User: An aspartate sits in a loop beside a leucine at this site on 2-phospho-L-lactate guanylyltransferase from an Actinomycetota bacterium. How does a 64-residue minibinder meet it?

Target: MFVFVLPVKSLDTGKSRLQAAPRDRAELIRAMLLDTLDAVLECDLGPVVVVSPDSEVKDLAARNGARAMHHGGSLNEAVAAASEGPTAAILPDLPAVRADDIRAVLTGAPKGYVADWSGTGTTMLFGQTVVPHFGPDSARKHESAGYPRITGAARALTADVDTREDLERARGLGLGPRTAAWLDRMARTA

Starting binder: MEEVVRGKKVILVYEPVKNREDFERRAKELEERFKPEVEEALYVRFYEDAGGVLWLGILFRKKR

Predicted complex (target, then binder):
């Protein structure tokens, strides 16, 4: 069985490049986390652990069928701490991802990484045990650490969301229901 | 020797293979072996890892 690890810093930090009010950003981060989490749970290939220092994130995870793990260190330290045996670390901001996208990757390699849309970041890292290097230039770092680049991954697995442009791209791929509802609310109040 | 990961609704199988002919033979054998438990193979993959080892991967959908 795989352990699926979703590392989440906080609901109230990050995504400043979305140019939305802080409450609206927190709501979007929550929506994307839950849509991503639902897709990962549906994979049905092992338990899902959400790793975060944020008590609200851990509560959301537990209420939505995942395990919660506290970790106050870096995201890489959090992923490493949860990595016991076969592991797939997946970013929590993939609001268009589906279970079959993840299953296809796991069927096609024993280990590897999925690059983000730009080709320079990483949205998914998997193997027997993972040694993560998420952050700037992570695609190159993971490749140098012996993780092959997965070619042909579904675009939804590459479409993490940090900017408004990223969100529009993910919308074109088919958003999960919570992220779609967030966009509908923003359109009505704009 | 194959590795088998069992979920509630799916079965993932993977193993090293020698070449494409071995992959094709093993894929047929595994599809036949799992036939009583599964409705279909959703994915069947033949791939090479970074160390040059060739692999078979199959994802099956379980019968209800």
């Amino acid at each position: 069985m795989f352990v699926f690890v979703l590392p989440v810093k906080s609901l109230d930090t990050g995504k400043s490049r979305l140019q939305a009010a802080p409450r609206d950003r927190a709501e979007l981060i929550r929506a994307m986390l839950l849509d991503t989490l639902d897709a990962v749970l549906e994979c049905d290939l092992g338990p899902v652990v959400v790793v975060s220092p944020d008590s609200e994130v851990k509560d959301l995870a537990a209420r939505n069928g995942a395990r919660a793990m506290h970790h106050g260190g870096s995201l890489n330290e959090a992923v490493a701490a949860a990595s016991e045996g076969p592991t797939a670390a997946i970013l929590p901001d993939l609001p268009a991802v589906r279970a079959d996208d993840i299953r296809a990757v796991l069927t096609g390699a024993p280990k590897g990484y999925v690059a983000d849309w730009s080709g320079t970041g990483t949205t998914m890292l998997f193997g027997q045990t993972v040694v993560p290097h998420f952050g700037p230039d992570s695609a190159r770092k993971h490749e140098s650490a012996g993780y092959p680049r997965i070619t042909g991954a579904a675009r939804a697995l590459t479409a993490d969301v940090d900017t408004r442009e990223d969100l529009e791209r993910a919308r074109g791929l088919g958003l999960g229901p919570r992220t779609a509802a967030w966009l509908d609310r923003m359109a009505r109040t704009a | 020797m194959e590795e088998v990961v069992r979920g509630k609704k799916v079965i993932l199988v993977y193993e090293p293979v020698k070449n494409r002919e071995d992959f094709e033979r093993r894929a047929k054998e595994l599809e036949e072996r799992f036939k009583p438990e599964v409705e279909e193979a959703l994915y069947v993959r033949f791939y090479e890892d970074a160390g040059g080892v060739l692999w078979l991967g199959i994802l099956f959908r379980k019968k209800r």

Reply: That aspartate is the target's D44, and the backbone of binder K8 and K9 hydrogen-bonds to it. The binder's strands cover target M1 and L45, a helix carrying D100 to G108, and the following A109 and P110. All structures and effects on binding here come from computed models of the complex, not from measurements.

User: The first trial is K8Y+V10L+L12D+R45K. Binder K8 bonds to target D44, V10 touches D44 and L45, L12 touches L45 and T107, and R45 lies against T107 and G108. Where does the variant stand relative to the start?

Reply: Behind it in predicted binding, so the start remains the running best. No reliable pose emerges. Putting a charge at position 12, against the target's nonpolar L45, may be costly, but the swaps are not separated.

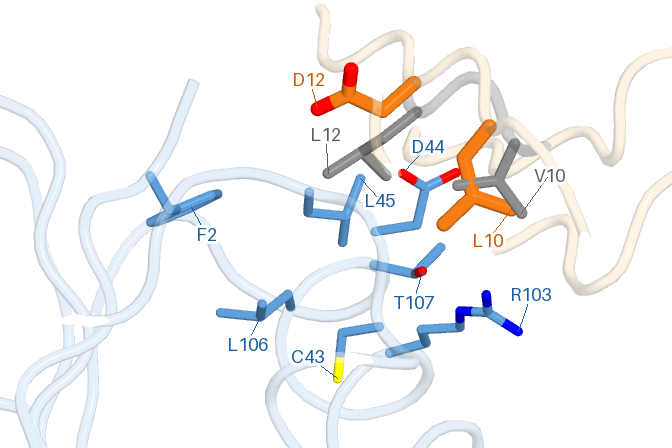
V10L and L12D overlaid on the earlier pose near target D44, L45 and T107, with old side chains gray, new ones orange and target residues blue. Dashes in these pictures mark polar contacts in a single prediction; the text follows the consensus of the predictions, so the two can differ.

User: Binder K9 and V10 meet the target's D44 loop, G57 grazes T107, and L59 rests on R103. Is K9R+V10K+G57L+L59S bad news for binding?

Reply: Yes, the prediction is bad news. The binder's placement becomes uncertain, perhaps because two nonpolar contact residues, V10 and L59, turn polar together.

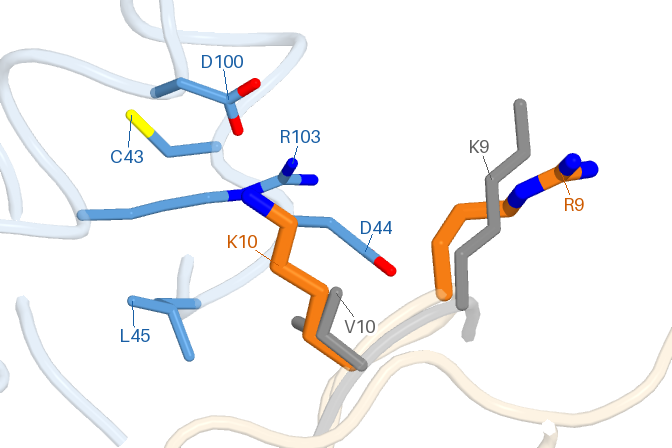
V10K and K9R overlaid on the earlier pose near target D44, L45 and R103.

User: Binder A50, in a loop, just brushes target P148. Is A50V a neutral change?

Reply: Yes, it is predicted to be roughly neutral, and it is not kept. The variant has no dependable pose, so what valine touches is unclear.

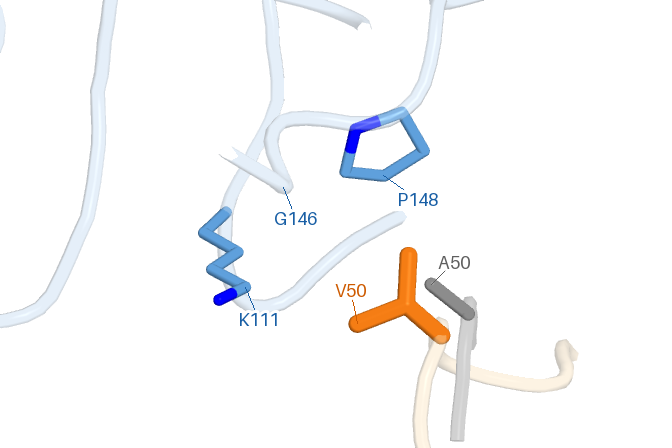
A50V with target K111, G146 and P148.

User: Y43, on the binder's third strand, contacts target A104 and T107 and hydrogen-bonds to the backbone of D100. Which way does Y43I shift affinity?

Reply: Upward, by prediction, making this the running best. Isoleucine gives up the D100 bond but keeps A104 and T107, and binder V10 gains a backbone hydrogen bond to D44. A more compact nonpolar side chain may let the sheet settle better against the helix.

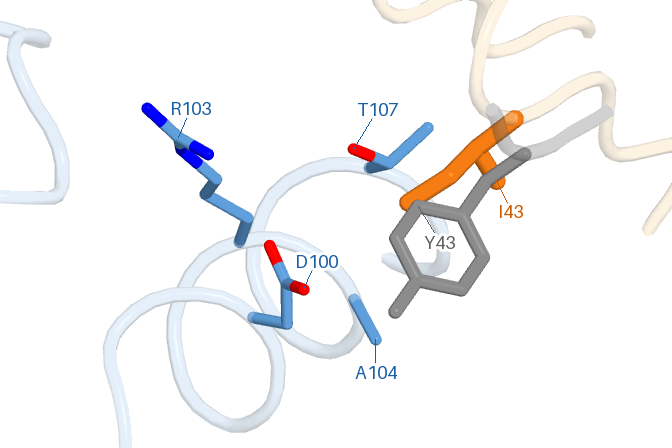
Y43I with target D100, A104 and T107.

User: Binder I43 now sits on target A104 and T107. Where does I43V stand against the running best?

Reply: Behind it in modelled binding. Valine keeps T107 but loses A104, which suggests that isoleucine's extra carbon is needed to span both.

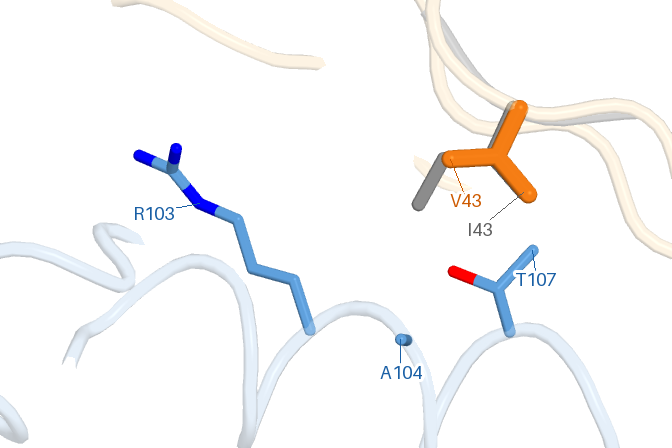
I43V with target R103, A104 and T107.

User: Binder K9 and V10 bond to target D44, R45 touches T107 and G108, and Y47 covers G108, A109 and P110. Is K9R+V10E+R45K+Y47A bad news?

Reply: Yes, very bad news for predicted binding, with no trustworthy pose. Glutamate may be repelled by D44, and alanine cannot cover what a ring does, though neither effect is isolated.

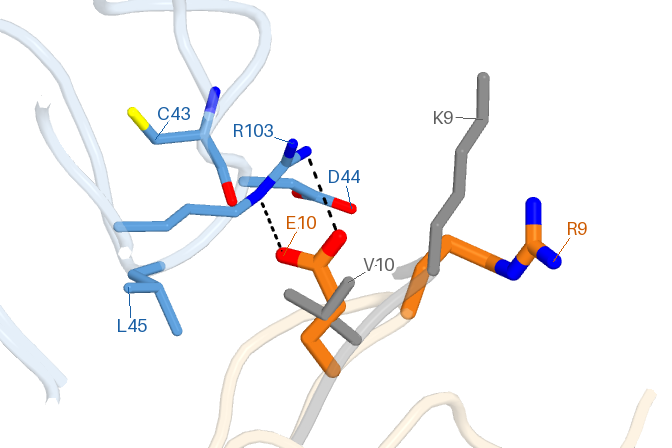
V10E and K9R with target D44, L45 and R103.

User: Binder G7 and G57 skim target D44 and T107 respectively, L12 contacts L45 and T107, and L59 meets R103. Is G7Y+L12S+G57T+L59E neutral?

Reply: No, it is computed to be strongly detrimental. The binder cannot be placed with confidence. Replacing both leucines with polar residues plausibly strips away nonpolar contact, and the lost glycines could matter too.

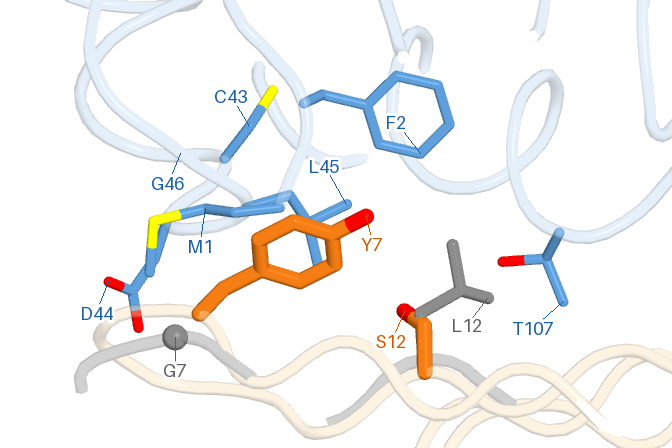
G7Y and L12S overlaid on the earlier pose near target D44, L45 and T107.

User: Back at binder I43, against target A104 and T107, predict the direction in which I43A shifts affinity.

Reply: Downward; affinity is expected to drop. Alanine only grazes T107. With valine and tyrosine also trailing isoleucine, this spot seems to prefer a nonpolar side chain that has reach without a ring's bulk.

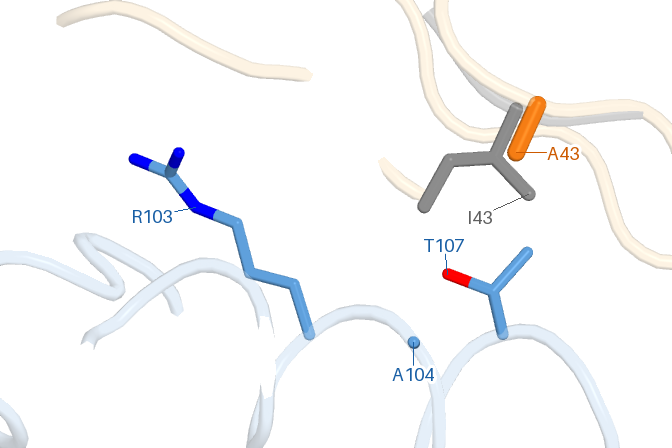
I43A with target R103, A104 and T107.

User: Binder V5 touches target M1, F2 and L45, G7 brushes D44, Y14 hydrogen-bonds to Q128, and I43 meets A104 and T107. Where does V5L+G7R+Y14E+I43Y stand?

Reply: Far behind the running best in predicted binding, and without a reliable pose. Restoring tyrosine at 43 undoes an earlier gain, but the other swaps may share the blame.

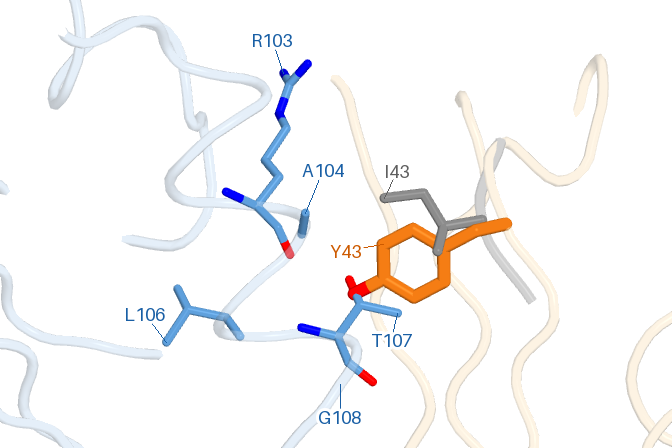
I43Y overlaid on the earlier pose near target R103, A104 and T107.

User: Binder R45 lies against target T107 and G108. Is R45K alone bad news?

Reply: No, it is predicted to be good news and joins the running best. Lysine makes only glancing contact with T107, so the contacts don't explain the gain. This swap also appeared in two losing combinations, which shows how a group can hide a useful member.

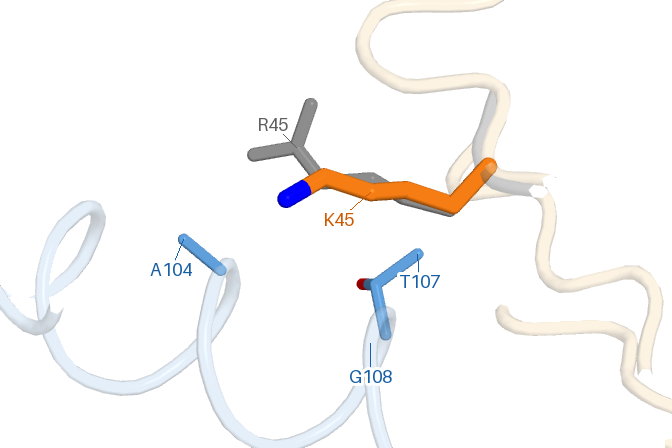
R45K with target A104, T107 and G108.

User: Binder Y47 covers target G108, A109 and P110 at the helix's end. Is Y47F neutral?

Reply: No, it is detrimental in the prediction. Phenylalanine covers the same residues. Binder Y14 gains packing and a hydrogen bond at L106 and I43 reaches R103, but A50 leaves P148 and W55 leaves P110. Removing the hydroxyl may shift the sheet unfavorably in this design.

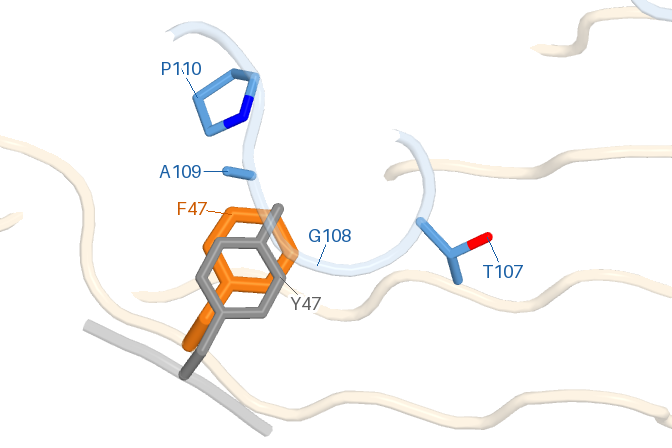
Y47F with target G108, A109 and P110.

User: V17, in a binder loop, has no lasting contact with the target. Which way does V17I move affinity?

Reply: Sharply downward, as modelled. Isoleucine makes no lasting contact either. Binder V5 loses target L45, while Y14 gains A109 and P110 and I43 gains R103. The effect looks indirect, and these shifts don't clearly account for its size.

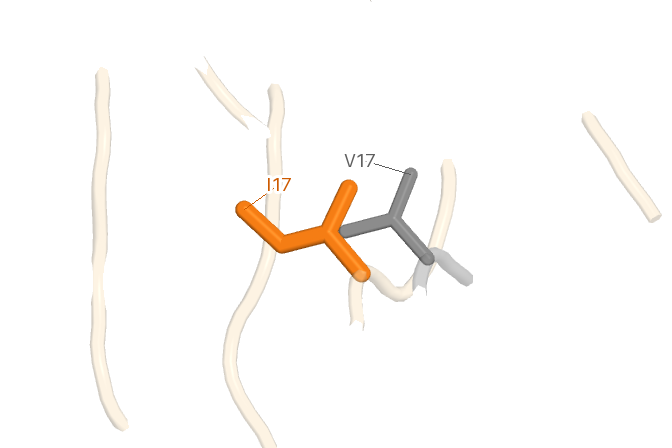
V17I, with no target residue near enough to draw.

User: Binder G7 skims target D44, V10 holds D44 and L45, Y47 covers G108 to P110, and W55 rests on P110. Where does G7K+V10K+Y47M+W55L stand?

Reply: Far behind the running best in computed binding. No convincing pose forms. Losing both rings near P110 and placing a charge beside L45 are plausible causes.

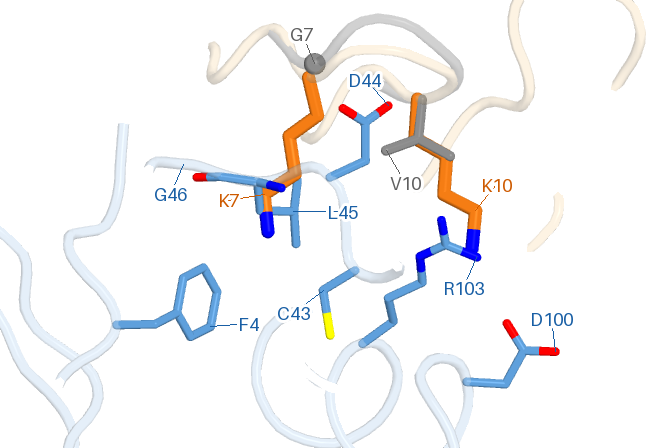
V10K and G7K overlaid on the earlier pose near target D44, L45 and G46.

User: Binder E3, on the first strand, and A27, in the helix, lack stable target contacts. V5 touches M1, F2 and L45, and Y47 covers G108 to P110. Is E3K+V5I+A27L+Y47F bad news?

Reply: No, it is very good news for predicted binding, and all four swaps enter the running best. K3 brushes target P86 and Q128, I5 sits on M1 and F2, L27 stays off the interface, and F47 keeps tyrosine's contacts. Binder Y14 now lies against L106 and T107 and bonds to the L106 backbone, while L12 loses L106, A50 loses P148 and W55 loses P110. Y47F alone lost despite a similar Y14 shift, so the gain probably depends on its companions, though none is isolated.

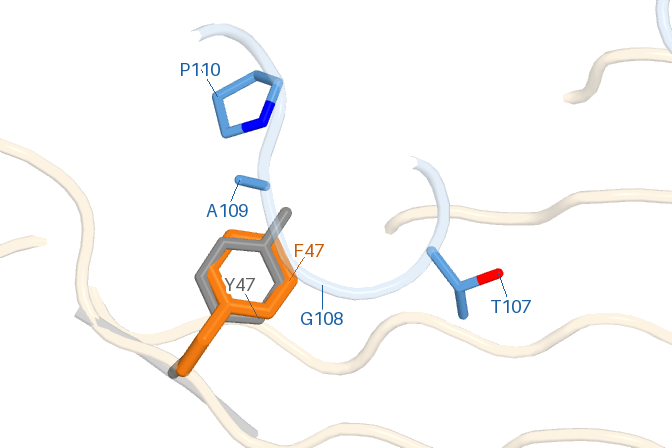
Y47F with target G108, A109 and P110.

User: Binder E40, on the third strand, and the loop residues V17, G51 and R64 make no persistent target contact. Is V17I+E40K+G51D+R64Q neutral?

Reply: No, it is predicted to be beneficial and becomes the running best. The new residues also stay off the target, so contacts offer no explanation. V17I was harmful alone in an earlier design, so its effect may depend on the surrounding sequence.

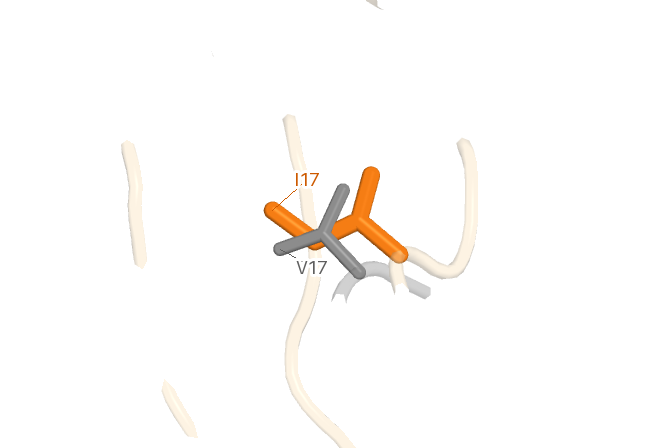
V17I, with no target residue within drawing range.

User: I58, on the binder's fourth strand, lightly touches target T107. Which way does I58Y shift affinity?

Reply: Steeply downward, by prediction. Tyrosine touches T107 just as lightly, leaving the drop unexplained at the interface. The larger ring might disturb the binder's own packing.

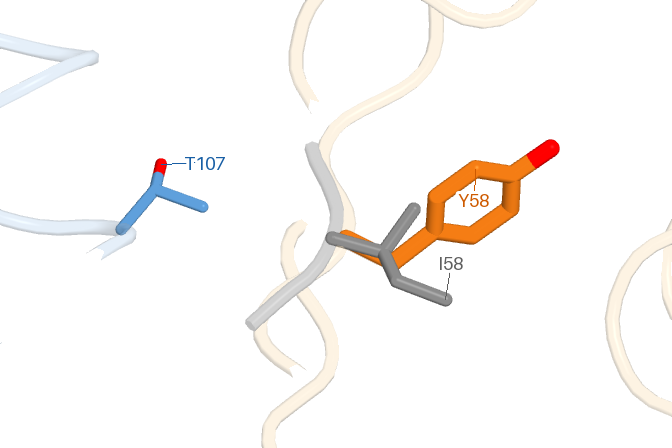
I58Y with target T107.

User: Binder G7 sits in a loop, just reaching target D44. Where does G7D stand?

Reply: Far behind the running best in predicted binding. The new aspartate contacts D44 and L45 and bonds to the G46 backbone, but binder K8, K9 and V10 all lose their backbone bonds to D44. Charge repulsion or the loss of glycine's flexibility may displace the loop.

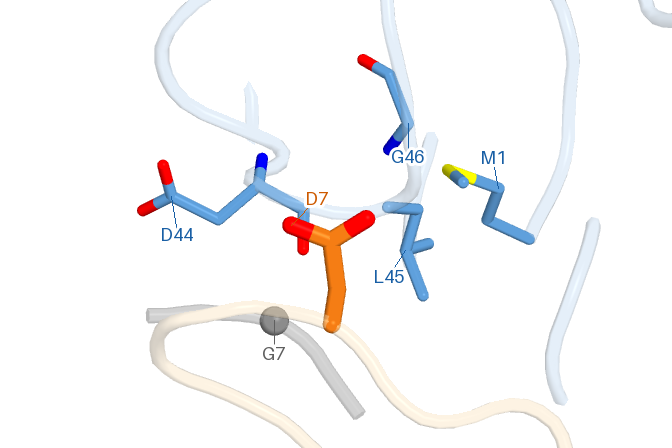
G7D with target D44, L45 and G46.

User: Binder K9 and V10 bond to target D44, with V10 also on L45. Y14 holds L106 and T107, and I43 spans R103, A104 and T107. Is K9N+V10M+Y14M+I43N bad news?

Reply: Yes, predicted binding is much worse. N9 adds a hydrogen bond to D44, but M10 loses its own along with L45. M14 trades L106 for A109 and P110, and N43 scarcely reaches the helix. Binder L12, K45 and W55 gain contacts with L106, A104 and P110 respectively, apparently too little to replace the lost fit.

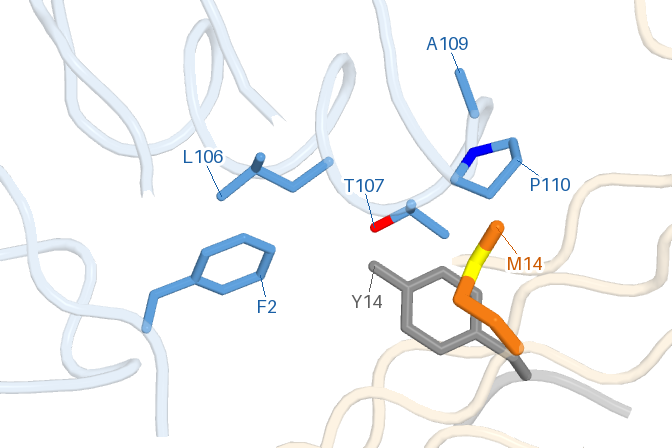
Y14M with target L106, T107, A109 and P110.

User: Which design is best overall?

Reply: The one carrying E3K+V5I+V17I+A27L+E40K+Y43I+R45K+Y47F+G51D+R64Q. It is predicted to bind far better than the start, with a confidently modelled interface.

Final binder: MEKVIRGKKVILVYEPIKNREDFERRLKELEERFKPEVEKALIVKFFEDADGVLWLGILFRKKQ

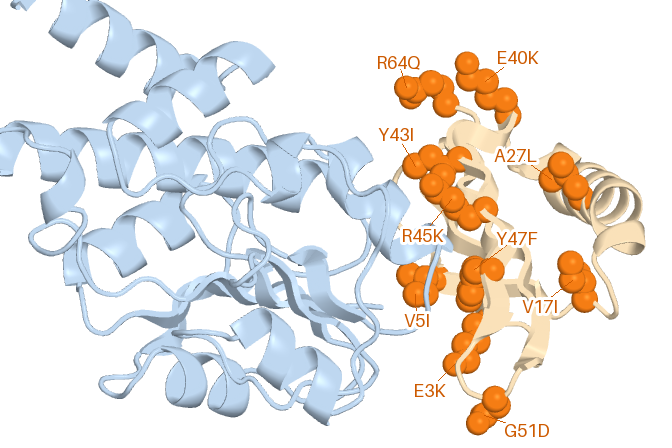
The final complex, with the target pale blue, the binder pale orange and side chains that differ from the start as orange spheres.

User: What does this target want from a binder?

Reply: The predictions favor backbone hydrogen bonds from binder positions 8 to 10 to target D44, with glycine kept at 7. Nearby they favor nonpolar side chains: I5 on target M1 and F2, V10 and L12 on L45, and L59 on R103, although these positions change only in groups.

Along the target helix, the clearest preference is isoleucine at binder 43, over tyrosine, valine or alanine. Lysine is favored over arginine at 45, and in the final model it lies against A104, T107 and G108. Binder Y14 bonds to the L106 backbone, and a ring at 47 covers G108 to P110, with phenylalanine succeeding only alongside other swaps.

The predictions disfavor aspartate at 7, tyrosine at 58, and combinations that put charged or small polar residues at 10, 12, 43 or 59. They also suggest that residues away from the interface matter, and that added contacts do not make up for losing the backbone bonds to D44.